User: The target is the XisI protein from Cyanophyceae: MDRLEQYRSTLETVLNEHAQLAAQVRAEHPNAPDTPAETIAICDPKTDNYLLITTGWTSKQRIHSILAHFRIINASICIEWNGIENLIEDLIDRGIPATAFLQATAQHPPRSTALQ

The starting nanobody is: QVQLVESGGGLVQAGGSLRLSCAVSGRTISIFNTGWFRQAPGKEREFVAGIRSVGRSTYVADSAKGRFTISRDNAKNSVYLQMDSLKPEDTALYYCAAGGVDGADNIDDEEDYYYWGQGTQVTVSS

Predicted starting complex, target first:
Amino acid sequence: MDRLEQYRSTLETVLNEHAQLAAQVRAEHPNAPDTPAETIAICDPKTDNYLLITTGWTSKQRIHSILAHFRIINASICIEWNGIENLIEDLIDRGIPATAFLQATAQHPPRSTALQ
Amino acid sequence: QVQLVESGGGLVQAGGSLRLSCAVSGRTISIFNTGWFRQAPGKEREFVAGIRSVGRSTYVADSAKGRFTISRDNAKNSVYLQMDSLKPEDTALYYCAAGGVDGADNIDDEEDYYYWGQGTQVTVSS
Repeated sequence: MDRLEQYRSTLETVLNEHAQLAAQVRAEHPNAPDTPAETIAICDPKTDNYLLITTGWTSKQRIHSILAHFRIINASICIEWNGIENLIEDLIDRGIPATAFLQATAQHPPRSTALQ
Repeated sequence: QVQLVESGGGLVQAGGSLRLSCAVSGRTISIFNTGWFRQAPGKEREFVAGIRSVGRSTYVADSAKGRFTISRDNAKNSVYLQMDSLKPEDTALYYCAAGGVDGADNIDDEEDYYYWGQGTQVTVSS
């Protein structure tokens, strides 16, 4: 199996499993809000972006959050963001080597100084 | 079936410390926001402290800031409330609660907690 195809398949499987677990736990609450929030896996192998998001409503407010965001860049898995404890460990347990992961170095573009 | 069991309550003199524990069974605790609430006699139940499932951010009610610390141990599937500099006003029945899956922002709203323990009594004498 191509290593990049293994990374894609593993990311999709693990993120969808998390989304399904979140849905199951939410469905177990007998007094949940009428329109509870949803956790959604968004996996796009064409751009190699793999996200978990939560969207919807809590009891009192709108929620829309990125829970995790991975990209495949130069045969590595770039961690753009991860707020889910143990998610990286789960991916490693599924056969992705720990050395495949890189933390994103996020920098804002330089501000223009033309109008100072 | 998710069950929460509190322990560590008791009688303590003002200025003292207690550590409350909450053992969770039935599901891995890290999927939930988890928190502590308390109810003094004749009062409504109020939020004390919470820890999010996502990002592990902690929140402490204003009445307990600087004195109470919440923590979570995933290996023991447990949540703890370290209570320092206790005051008689802290006397209450303390409940452990779990709920809010993936990014719920209402850490301090008891309606967002699905599972509750039976409570452990904390009594602070002057």

Where does it sit?

Model: It covers the target's helical stretch from H18 to E28, the following loop, and patches around L67 and E85. All structures and binding effects here are computed, not measured. Numbering runs sequentially along each chain, without an antibody scheme.

User: Does the nanobody substitution E110P raise, lower, or preserve binding?

Model: It lowers predicted binding. Neither residue at this CDR3 position keeps a target contact, but binder D102 loses its backbone hydrogen bond to target T54, so proline may distort the loop. The start remains the parent sequence.

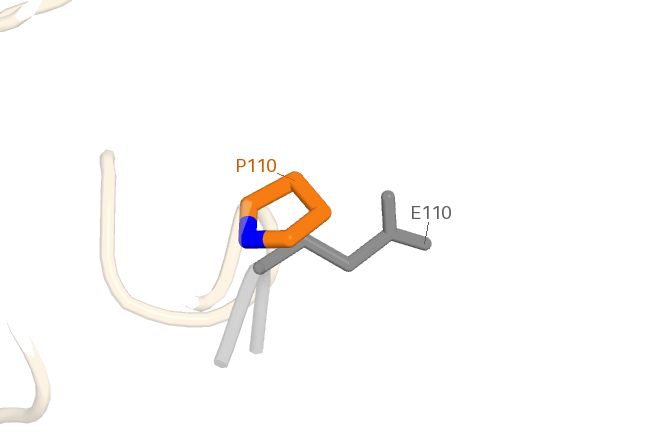
E110P, with the old side chain gray and the new orange; target residues, blue in close-ups, are too distant to appear. Here and below, any dashes link polar atoms that lie close in one sampled model; the text follows the consensus of the predictions, so the two can differ.

User: Does the Y114F variant hold the target more tightly?

Model: The prediction is yes, and it becomes the parent sequence. In CDR3, tyrosine rests against target H29, while phenylalanine also reaches V25 and A32. This broader nonpolar contact may outweigh hydrogen bonds lost elsewhere, to target T58 and S59.

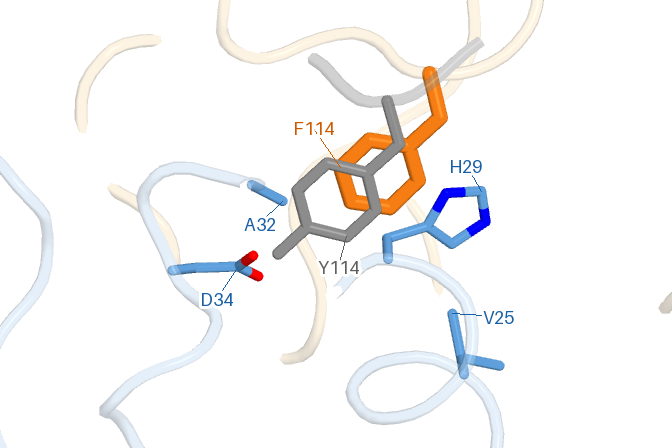
Y114F beside target V25, H29, A32 and D34.

User: How does G55I rank against the parent sequence?

Model: Far below it in predicted binding, so G55 stays. This CDR2 glycine forms a backbone-to-backbone hydrogen bond with target G83. The variant cannot be placed reliably; perhaps a branched side chain prevents that close approach.

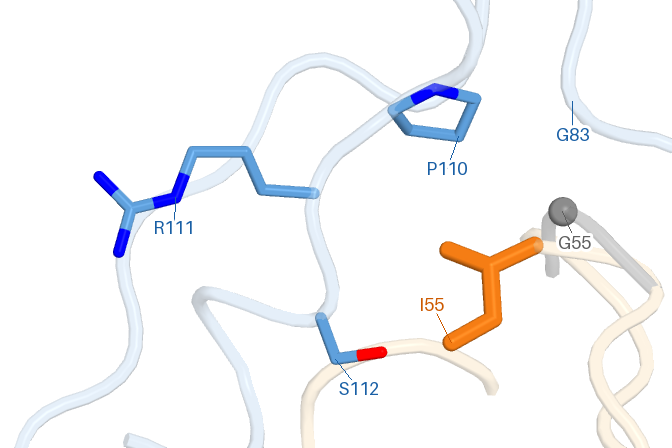
G55I with target G83, P110, R111 and S112.

User: Is binding preserved, improved, or reduced following V54D+D105Y?

Model: Greatly reduced, by prediction, and the pair is dropped. In the parent sequence, V54 of CDR2 lies against target L67 and G83, while D105 of CDR3 grazes target Q61. No dependable pose emerges. Burying a charge beside leucine could be costly, but neither substitution is tested alone.

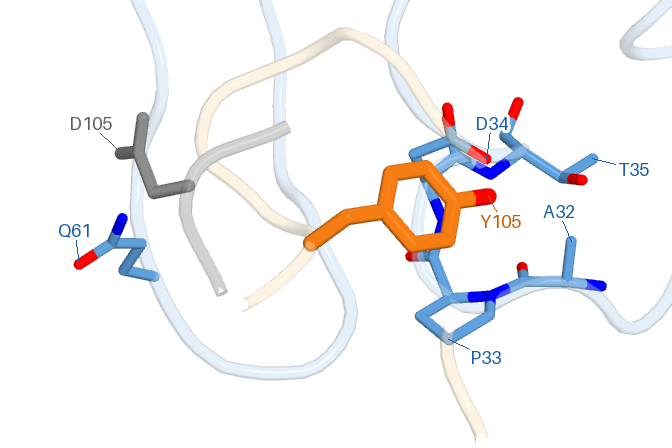
D105Y overlaid on the earlier pose, near target P33, D34 and Q61.

User: Does S30K+F114S raise, lower, or preserve binding?

Model: It sharply lowers predicted binding, so neither is kept. S30 in CDR1 only brushes target N86, whereas binder F114 covers target V25, H29 and A32. Losing that ring is a plausible cause, though the variant's placement is uncertain and lysine may contribute.

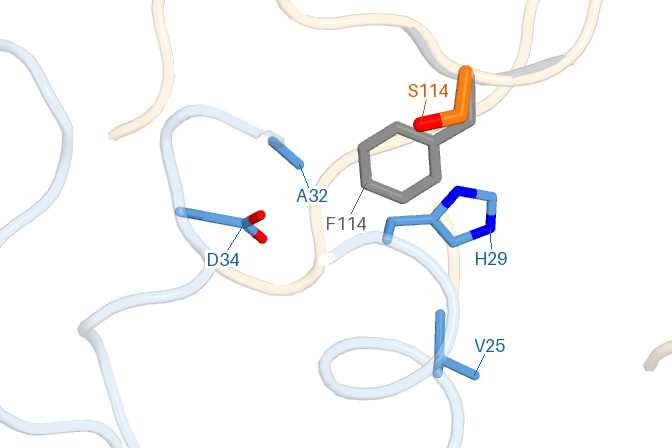
F114S overlaid on the earlier pose, near target V25, H29 and A32.

User: Does R27K+N106Y grip more tightly?

Model: Seemingly not; its modelled grip loosens, and the parent sequence stands. In CDR1, lysine keeps arginine's contact with target V25 but loses the salt bridge to E28. Binder residue 106, previously skimming target K60, gains packing and a backbone hydrogen bond with Q61. Meanwhile, binder V101 loses its packing against target A22 and V25. Either loss could matter.

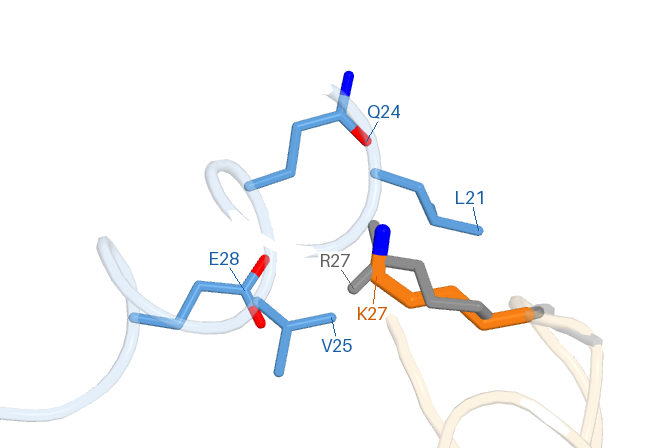
R27K beside target L21, Q24, V25 and E28.

User: Where does G103S+Y115N rank?

Model: Far below the parent sequence in computed binding, and it is discarded. In CDR3, G103 hardly reaches target I63, while Y115 packs against and hydrogen-bonds to target H29. Without a trustworthy structure for the variant, the cause remains open.

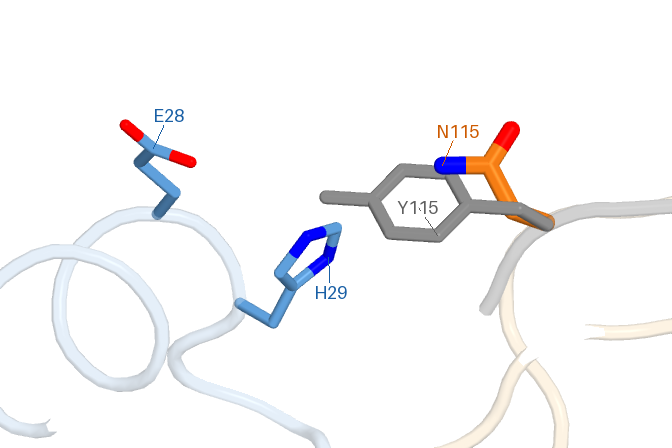
Y115N overlaid on the earlier pose, near target E28 and H29.

User: What happens to binding following Y115H alone?

Model: It is predicted to fall, so tyrosine stays. The smaller histidine scarcely meets target H29, and the lost packing and hydrogen bond may account for the drop in this background.

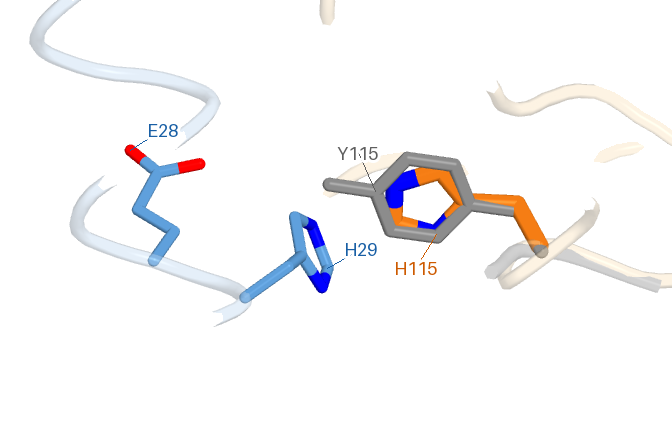
Y115H beside target E28 and H29.

User: Does S30R+R56S raise, lower, or preserve binding?

Model: It raises predicted binding, and both are carried forward. Where serine only brushes target N86, the long R30 lies against I84 and forms a salt bridge with D90. In CDR2, S56 gives up arginine's packing and salt bridge with target E85. The new contacts may outweigh the old, though this step cannot separate the substitutions.

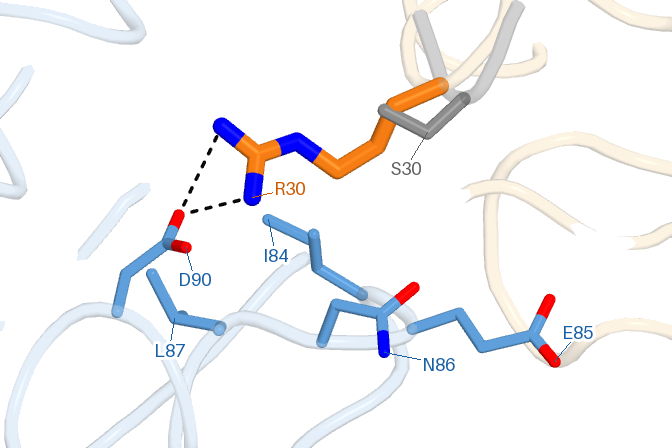
S30R beside target I84, N86 and D90.

User: Does V101K+A104L hold on more tightly?

Model: No; its predicted grip is far looser, and both are rejected. In CDR3, V101 nestles against target A22, V25 and R26, and A104 against target D34. The variant has no reliable pose. Longer side chains, one of them charged, may not fit these spaces.

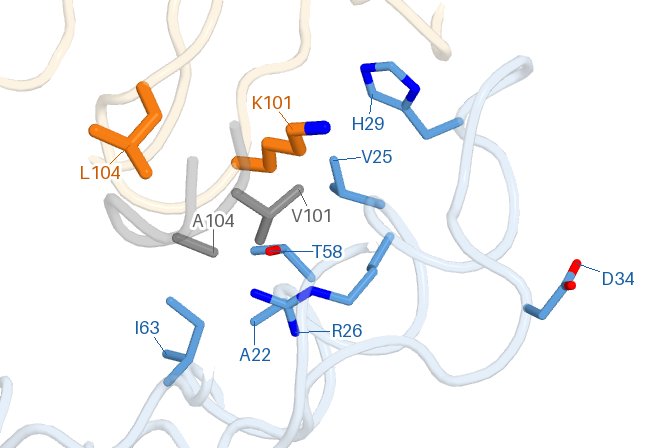
V101K+A104L with target A22, V25, R26 and D34.

User: How does G103D+D105P rank?

Model: Above the parent sequence in predicted binding, and it takes over. Binder D103 hydrogen-bonds to target S65, where glycine has no lasting contact. P105 removes a negative charge beside target D34 and settles against T58, Q61 and I63. Relieved repulsion, new packing and the hydrogen bond could all help.

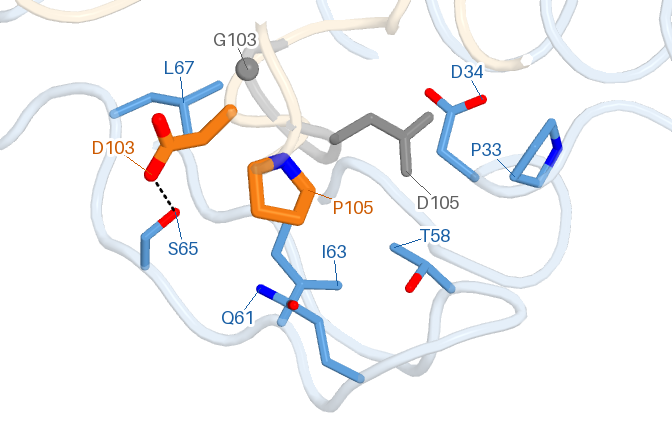
G103D+D105P with target D34, T58, Q61, I63 and S65.

User: Is binding preserved, improved, or reduced following A104V+P105Y?

Model: Greatly reduced in the prediction, so neither stays. Both enlarge residues already touching the target, alanine at D34 and proline at T58, Q61 and I63. Crowding or lost loop rigidity is possible, but no credible pose shows which.

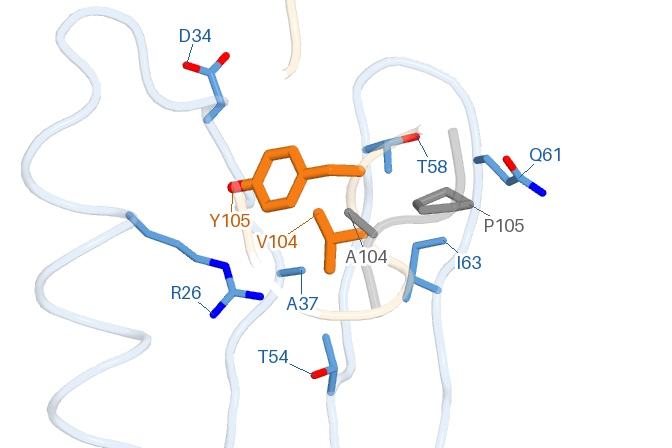
A104V+P105Y with target D34, T58, Q61 and I63.

User: Does D112Y+F114Y raise, lower, or preserve binding?

Model: It raises predicted binding, giving a new parent sequence. In CDR3, Y112 extends aspartate's contact with target P33 to D34. The restored Y114 keeps phenylalanine's contacts and adds packing and a hydrogen bond with target D34. Since phenylalanine wins in the starting background, the hydroxyl's value may depend on the surrounding loop, or Y112 may supply the gain.

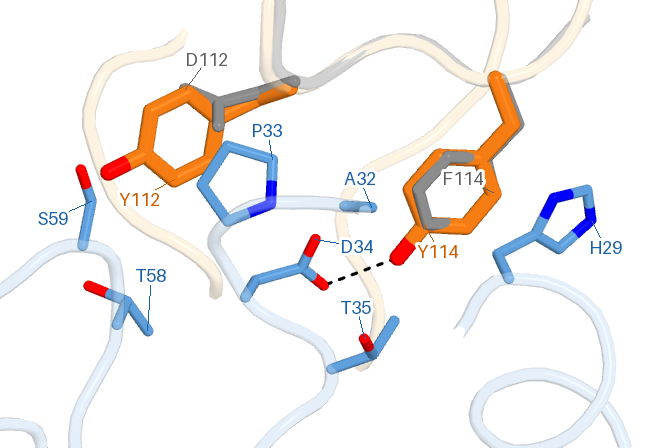
D112Y+F114Y with target H29, A32, P33 and D34.

User: Does Y115D grip more tightly?

Model: Seemingly not; its modelled grip stays similar, and Y115 is retained. Aspartate nearly loses touch with target H29, while binder Y114 gains contact with target T35. The contacts do not clearly explain why this is tolerated when histidine, in an earlier background, is not.

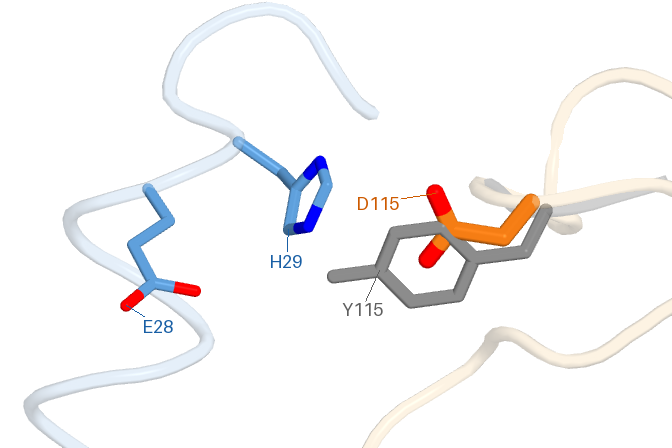
Y115D beside target E28 and H29.

User: Where does R30K+Y112K rank?

Model: Below the parent sequence in predicted binding, so it is set aside. K30 keeps the salt bridge to target D90 but loses I84, and K112 keeps target P33 but loses D34. Binder hydrogen bonds to target N86 and T54 also disappear. Lysine may lack the broad packing surfaces of arginine and tyrosine.

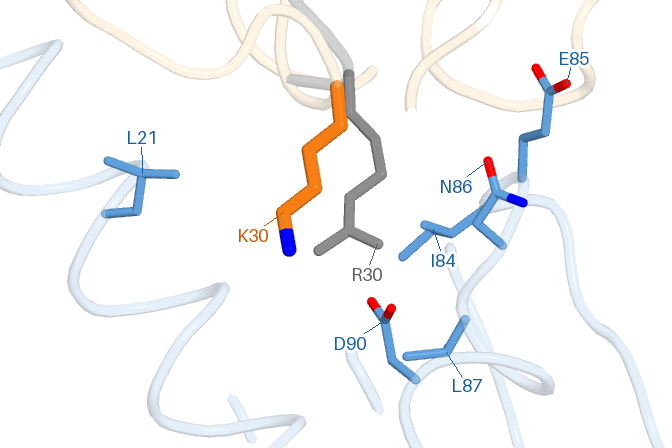
R30K beside target I84, N86 and D90.

User: How does binding fare following V101W+D102Q?

Model: It is predicted to be greatly reduced, and neither is adopted. Tryptophan reaches target L21 and T39 but loses valine's contact with V25 and backbone hydrogen bond to R26. Binder D102 hydrogen-bonds with target H18, T39 and T54, whereas glutamine keeps only the packing against L67. The added bulk probably disrupts this polar network.

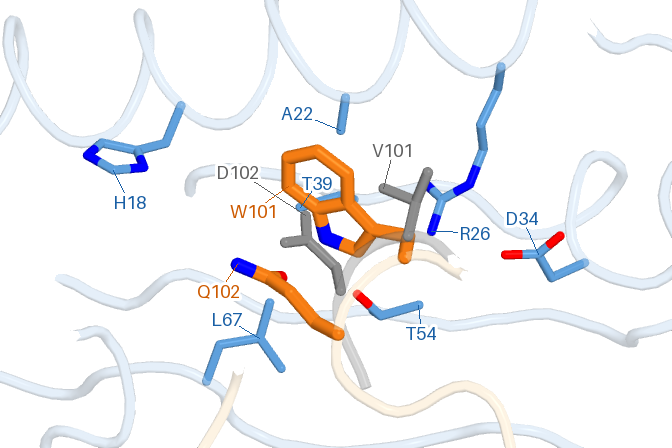
V101W+D102Q with target H18, A22, R26, T39, T54 and L67.

User: Which design comes out best?

Model: S30R+R56S+G103D+D105P+D112Y, with position 114 back to tyrosine, is predicted to bind far better than the start, through a confidently modelled interface. Its sequence is: QVQLVESGGGLVQAGGSLRLSCAVSGRTIRIFNTGWFRQAPGKEREFVAGIRSVGSSTYVADSAKGRFTISRDNAKNSVYLQMDSLKPEDTALYYCAAGGVDDAPNIDDEEYYYYWGQGTQVTVSS

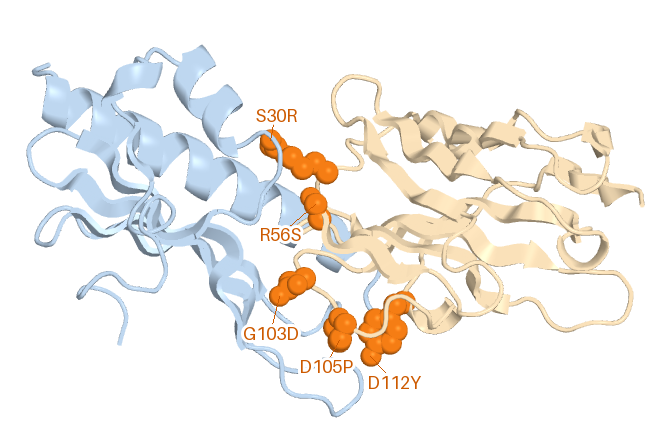
The final complex, with the target pale blue, the binder pale orange and side chains differing from the start as orange spheres.

User: What does this target want from a binder?

Model: The predictions favor a closely fitted CDR3: compact, nonpolar V101 against target A22, V25 and R26, aspartate at 102 for target H18 and T39, and another at 103 for target S65. Small A104 and rigid P105 follow, then aromatic rings at 112 and 114 along the target's H29 to D34 loop. Binder position 115 appears less demanding in the final background.

In CDR1, they favor arginines at 27 and 30, combining packing with salt bridges to target E28 and D90. In CDR2, they favor nonpolar V54 and glycine at 55 beside target G83.

They disfavor isoleucine at binder position 55 and proline at 110. Paired substitutions, where individual blame is uncertain, also argue against extra bulk at 101, 102 or 104, tyrosine at 105, negative charge at 54 or 105, and losing the ring at 114.